# Fitting a minibinder to a Vibrio N-acetyltransferase

A loop tryptophan, with arginine, phenylalanine and lysine nearby, is the landmark of this site on a Vibrio N-acetyltransferase. The 65-residue binder meets the site with three helices and a loop.

Target sequence: MEFIVFEESDYAQLIDWIDSKELNYLWGGPAYEYPLSHSQIKRHCAQESVFPFLARHEGQSVGFIELYRASPSEFRVCRVFIASEFRGLGLAQEMVRLATEKAHVEFNANLLTLNVFSHNGSAIKCYENLGFVTTSTQVGDREFEEKVWELSTMEKRL

Starting binder: MTEEEYQRLYAEMLSLVRQLMESSDPDEEYRLLIQIAELMERGSEYDPDVFLNFTAVPEYFLSRR

Folding the sequences together gives this model.
Amino acid sequence: MEFIVFEESDYAQLIDWIDSKELNYLWGGPAYEYPLSHSQIKRHCAQESVFPFLARHEGQSVGFIELYRASPSEFRVCRVFIASEFRGLGLAQEMVRLATEKAHVEFNANLLTLNVFSHNGSAIKCYENLGFVTTSTQVGDREFEEKVWELSTMEKRL
Amino acid sequence: MTEEEYQRLYAEMLSLVRQLMESSDPDEEYRLLIQIAELMERGSEYDPDVFLNFTAVPEYFLSRR
């Protein structure tokens, strides 16, 4: 897998990937509005704290990941995306591994963090295989059919 | 699960997300989040890479509390 800086020439690819308001909501959060646009990506990526990357596999663009600098040595992993035609190959785990190495080596990061729904057992397992550990859980204050939602914060010290 | 069952599950999850985006009732939002989370759990066993797309929880799930 190649792991390269996401640049303006890559914006069209991301726009094509994020092709519904629901996906943009789940993937982009408060940073973006649907439809995703060149100007939105340019504005977001111009921020000093935003470090976007493109993953390529066998010469094809396969995924996107953003590192957000929360403090001089702490980064958040966010906006992870693998294109649908490249799923089921373990490429998301490899992409996060390369992003982790980049944060440590290039940015002198000593802590990576992320948030994940606690019910997403496959994502949690993926991050655990990469050395992340759950450090806190945020639990909803209501029940629905005896269930509560949970959000896990996971961390990796570098 | 089959590919067809998975595609129906994924479509249902996105329908719930659309309802969540349109809701202003905290009790309805809470219910929808639970239902979405259950579908994410089931879908992630079939296609784990898809559900990594949703692992960087948007800040406003956290800020809406």
């Amino acid at each position: 897998m190649e792991f390269i800086v996401f640049e303006e020439s890559d914006y069209a690819q991301l726009i094509d990937w994020i092709d519904s308001k629901e996906l943009n909501y789940l993937w982009g959060g408060p940073a973006y509005e649907y439809p995703l646009s060149h100007s939105q990506i340019k504005r977001h990526c111009a921020q000093e704290s935003v470090f976007p990357f493109l993953a390529r596999h066998e010469g094809q663009s396969v995924g996107f990941i953003e590192l957000y600098r929360a403090s001089p040595s702490e980064f958040r992993v966010c906006r992870v995306f693998i294109a649908s035609e490249f799923r089921g190959l373990g490429l998301a785990q490899e992409m996060v591994r390369l992003a982790t190495e980049k944060a440590h080596v290039e940015f002198n990061a000593n802590l990576l963090t992320l948030n994940v729904f606690s019910h997403n057992g496959s994502a949690i397992k993926c991050y655990e295989n990469l050395g992340f550990v759950t450090t806190s859980t945020q639990v909803g204050d209501r029940e629905f059919e005896e269930k509560v939602w949970e959000l896990s914060t996971m961390e990796k010290r570098l | 699960m089959t590919e067809e069952e998975y595609q129906r599950l994924y479509a249902e999850m996105l329908s719930l997300v659309r309802q969540l985006m349109e809701s202003s009732d905290p009790d309805e939002e809470y219910r929808l989040l639970i239902q979405i989370a259950e579908l994410m759990e089931r879908g992630s066993e079939y296609d784990p890479d898809v559900f990594l797309n949703f692992t960087a929880v948007p800040e406003y799930f956290l800020s809406r509390r």

All structures and outcomes here are computational predictions, not measured by experiment. Each variant carries one binder edit and is compared with the baseline, the best design so far. Only edits that rank higher are carried forward.

## Around target Tyr25

Q: What does p.Tyr60Ser do in helix 3?

A: The ranking is essentially unchanged. Tyrosine rests against target Tyr25, Gly29 and Pro30, while serine retains only Gly29, so the ring appears dispensable.

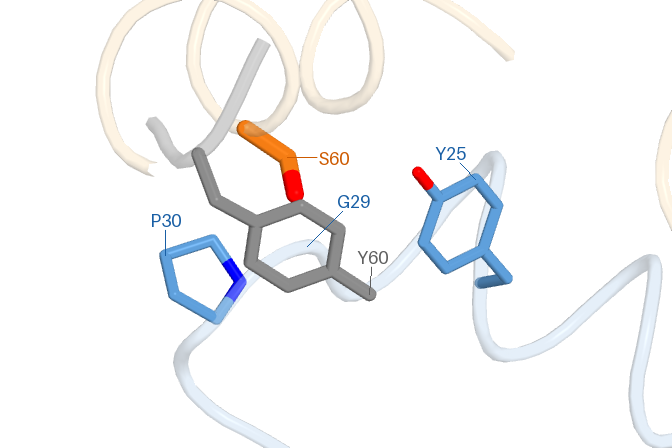
Binder edit p.Tyr60Ser, with the old side chain gray, the new one orange, and target Tyr25, Gly29 and Pro30 blue. Throughout, dashed lines are the polar contacts of just the one model drawn; only those that persist from model to model count as bonds in the text.

Q: How does p.Val17Met fare in helix 1?

A: It is predicted to weaken binding. Both side chains meet target Glu22, Tyr25 and Leu26, but binder Asn53 loses its contacts with target Phe81 and Ile82. The longer methionine may alter how the binder sits.

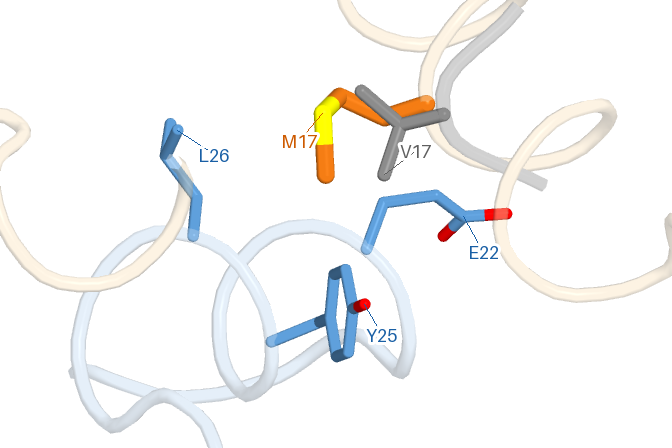
Edit p.Val17Met beside target Glu22, Tyr25 and Leu26.

Q: What follows from p.Val57Arg in helix 3?

A: The variant ranks about level with the baseline. Valine grazes target Phe117, and arginine merely brushes Gly28, Gly29 and Pro30, apparently finding no partner for its charge.

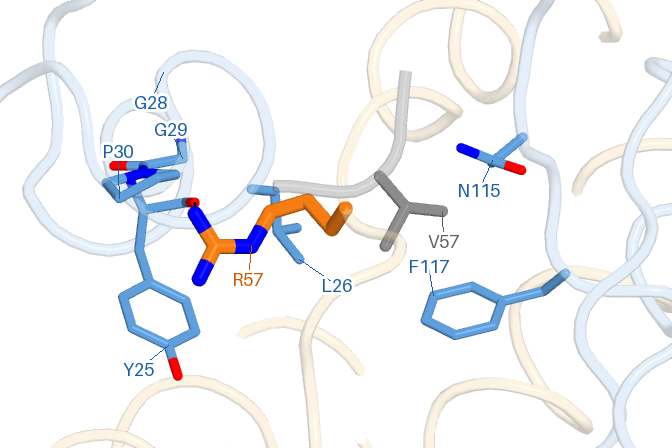
Edit p.Val57Arg near target Gly28, Gly29, Pro30 and Phe117.

## The binder's loop and the adjoining helix

Q: What is the effect of p.Phe51Ser in the loop?

A: Predicted binding stays about the same. Phenylalanine hydrogen-bonds to target Asn120 through its backbone, and serine also bonds to Asn120, suggesting that the ring adds little.

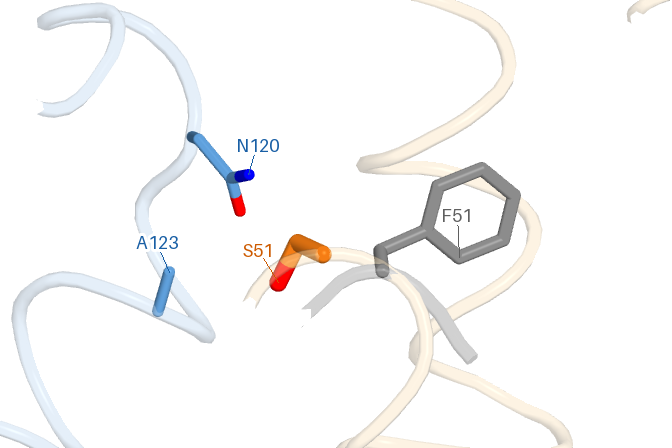
Edit p.Phe51Ser with target Asn120 and Ala123.

Q: How does p.Glu59Ile in helix 3 compare?

A: The calculation has no clear preference. A salt bridge to target Arg76 and contact with Pro30 give way to packing against Asn115, so that charge pair seems replaceable.

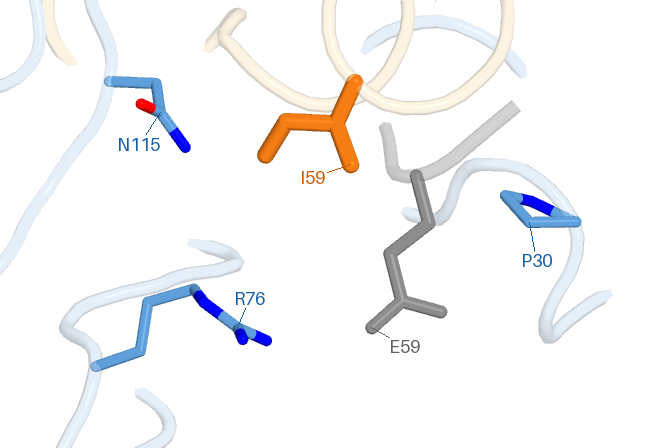
Edit p.Glu59Ile among target Pro30, Arg76 and Asn115.

Q: What happens with p.Thr55Asp in the loop?

A: The ranking hardly moves. Threonine lies against target Tyr127, whereas aspartate only skims Val77, Cys78, Arg79 and Asn115. The lost packing appears to matter little.

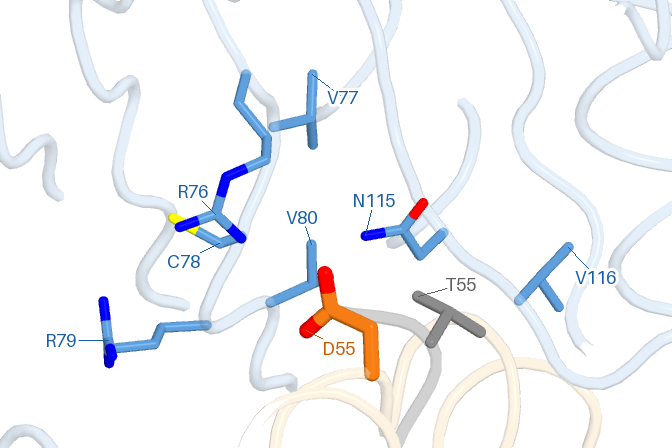
Edit p.Thr55Asp near target Val77, Cys78, Arg79 and Asn115.

## Along the target's tryptophan loop

Q: What does p.Gln35Trp do in helix 2?

A: It is neither favored nor disfavored. Tryptophan turns a glancing contact with target Phe144 into fuller packing, but pairing these aromatic rings brings no evident advantage.

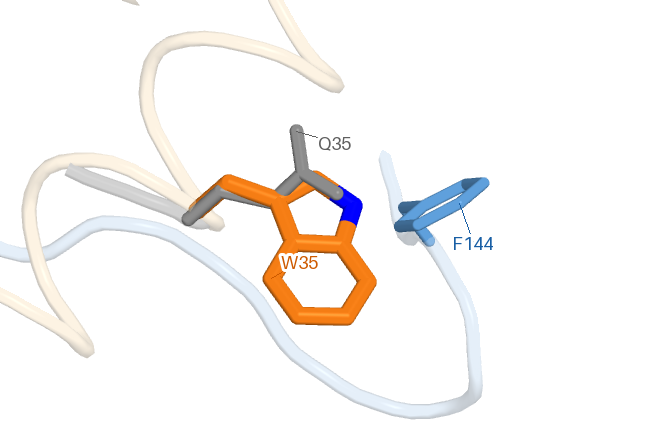
Edit p.Gln35Trp beside target Phe144.

Q: Where does p.Leu62Met in helix 3 rank?

A: It roughly ties with the baseline. Packing moves from target Leu151 to Trp149, which binder Arg65 stops touching. One hydrophobic contact seems to substitute for another.

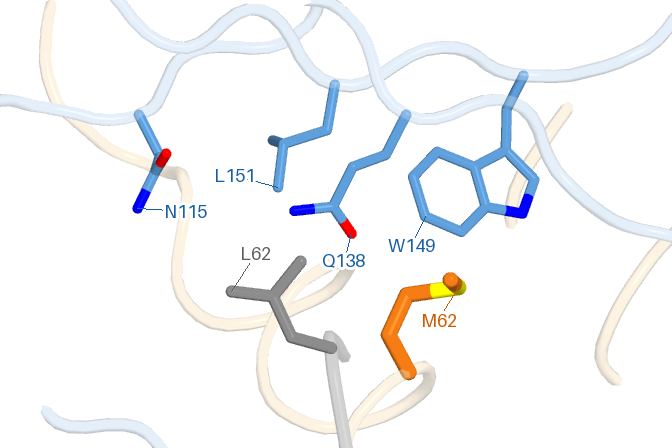
Edit p.Leu62Met with target Trp149 and Leu151.

Q: What comes of p.Glu38Asp in helix 2?

A: The modelled interface improves, and Asp38 joins the baseline. The shorter acid keeps the salt bridge to target Lys147 without lying against that lysine. Elsewhere, binder Val57 gains contact with target Phe117, while binder Ser44 loses a hydrogen bond to target Ser122. Aspartate may hold the charge pair with less flexibility to give up, though the contacts leave the cause open.

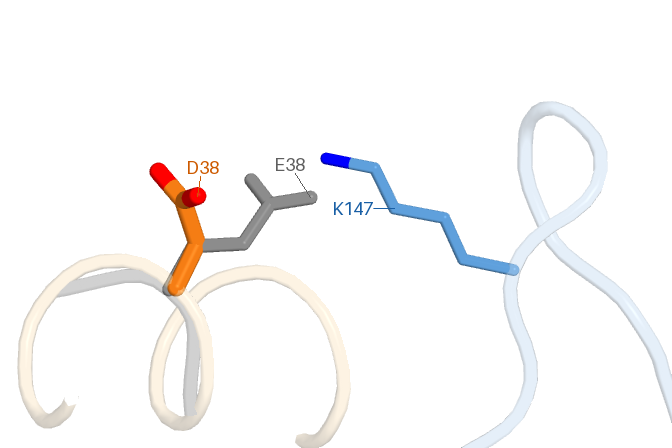
Edit p.Glu38Asp beside target Lys147.

## Near target Gly88 and Leu26

Q: How does p.Asp47Ser fare in the loop?

A: This variant ranks lower. Either residue touches target Arg87 and Gly88 only lightly, so direct contacts do not explain the result. Losing a negative charge near the arginine is one possible cause.

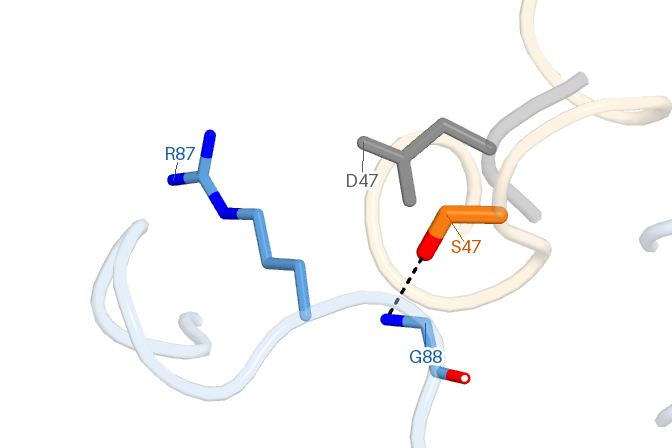
Edit p.Asp47Ser near target Arg87 and Gly88.

Q: What follows from p.Val17Phe in helix 1?

A: The variant is expected to be a weaker binder. Phenylalanine keeps valine's contact with target Leu26 but loses Glu22 and Tyr25, and binder Leu20 also leaves Tyr25. Together with the methionine result, this suggests limited room at position 17.

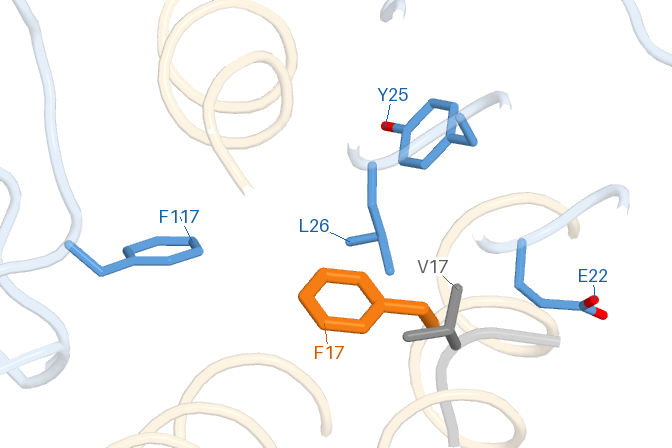
Edit p.Val17Phe among target Glu22, Tyr25, Leu26 and Phe117.

## Between target Arg142 and Trp149

Q: What is the effect of p.Tyr30Asn in helix 2?

A: It is predicted to strengthen binding greatly, and the baseline now carries Asn30 with Asp38. Tyrosine spreads across target Gly140, Arg142, Glu143, Val148 and Trp149, hydrogen-bonding to the backbones of Arg142 and Trp149. Asparagine keeps the packing and backbone bond at Arg142 and also hydrogen-bonds to Trp149.

Elsewhere, binder Met13, Pro26 and Ala37 gain contact with target Leu26, Arg142 and Phe117, respectively, although the Asp38 salt bridge is lost. A compact amide may satisfy this loop's polar groups while letting the helices settle more comfortably.

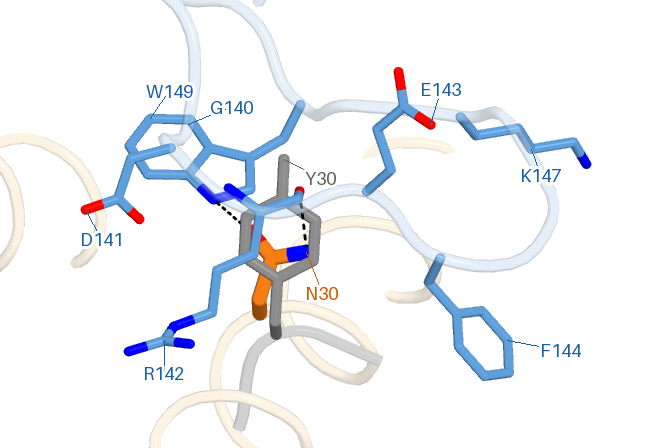
Edit p.Tyr30Asn with target Gly140, Arg142, Glu143 and Trp149.

## Along binder helix 1

Q: What does p.Met13Trp do?

A: The modelled interface deteriorates sharply. Both residues contact target Leu26, but binder Pro26 loses target Arg142, and binder Glu41 and Ser44 lose target Asn120. Although other contacts form, the bulky indole may disturb the fit well beyond its own position.

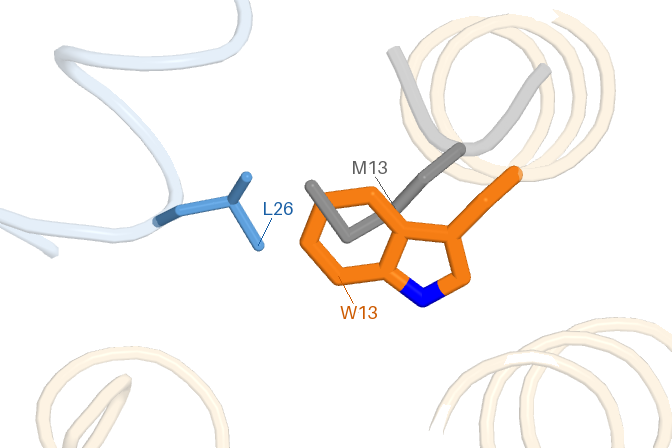
Edit p.Met13Trp beside target Leu26.

Q: How does p.Gln7Lys compare?

A: Predicted binding is little changed. Neither side chain makes lasting contact with the target, which probably explains why the added charge is tolerated.

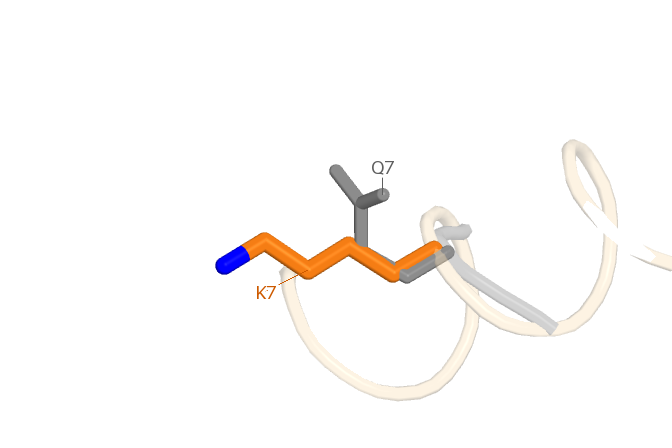
Edit p.Gln7Lys, with no target residue near enough to draw.

## Around target Trp149

Q: What happens with p.Pro58Ile in helix 3?

A: The calculation strongly disfavors it. Proline nestles against target Phe117, Trp149 and Leu151, while isoleucine misses Trp149. Binder Met13 and Pro26 also lose their partners. Proline's compact ring and constrained backbone may both help to seat this helix.

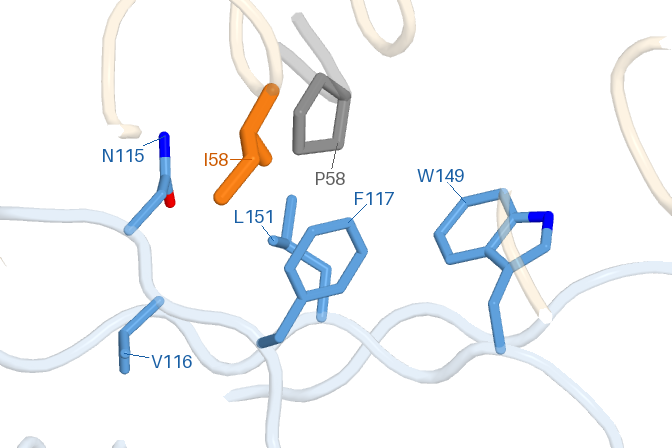
Edit p.Pro58Ile among target Phe117, Trp149 and Leu151.

Q: What comes of p.Asn30Phe in helix 2?

A: The variant ranks far lower. Phenylalanine touches target Arg142, Glu143, Phe144, Lys147, Val148 and Trp149, but asparagine's hydrogen bonds vanish and the binder shifts on the target. Both aromatic residues tried here trail asparagine by a wide margin, suggesting that compact hydrogen bonding suits this loop better than broad packing.

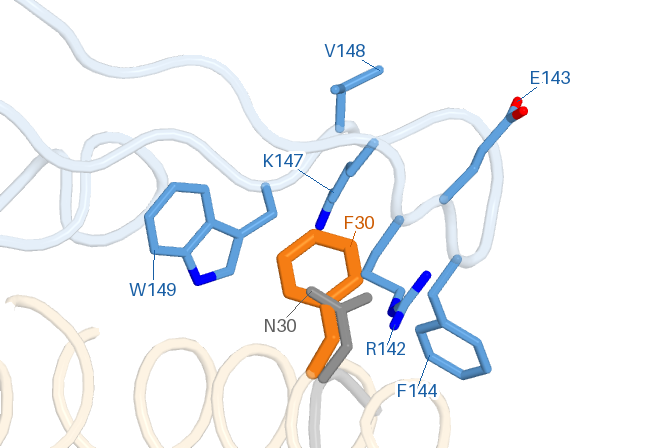
Edit p.Asn30Phe, with the old binder overlaid on the new pose, near target Arg142, Phe144 and Trp149.

## The whole interface

The best design combines p.Glu38Asp with p.Tyr30Asn and is expected to be a far stronger binder than the starting design.

Final binder: MTEEEYQRLYAEMLSLVRQLMESSDPDEENRLLIQIADLMERGSEYDPDVFLNFTAVPEYFLSRR

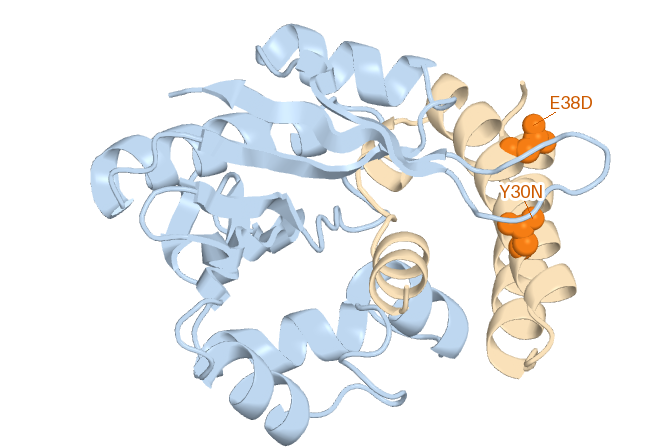
The final complex, with the target pale blue, the binder pale orange, and the side chains from p.Tyr30Asn and p.Glu38Asp as orange spheres.

The predictions favor a small polar side chain at binder position 30, where asparagine hydrogen-bonds to target Arg142 and Trp149. They favor proline at 58 against target Phe117, Trp149 and Leu151, and valine at 17 and flexible methionine at 13 beside target Leu26. Aspartate is preferred to serine at 47 and to glutamate at 38, although the final model lacks the Asp38 salt bridge.

In that confidently predicted interface, binder Asp49 hydrogen-bonds to the target backbone from Gly88 to Ala92, and binder Ile34, Leu52 and Phe54 supply hydrophobic packing. No variant tests these positions. Binder positions 7, 35, 51, 55, 57, 59, 60 and 62 each tolerate the one substitution tried.

The calculations argue against aromatic rings at 30, extra bulk at 13 or 17, and the replacements tried for Pro58 and Asp47. Above all, they favor side chains sized to their place, even when a larger one touches more of the target.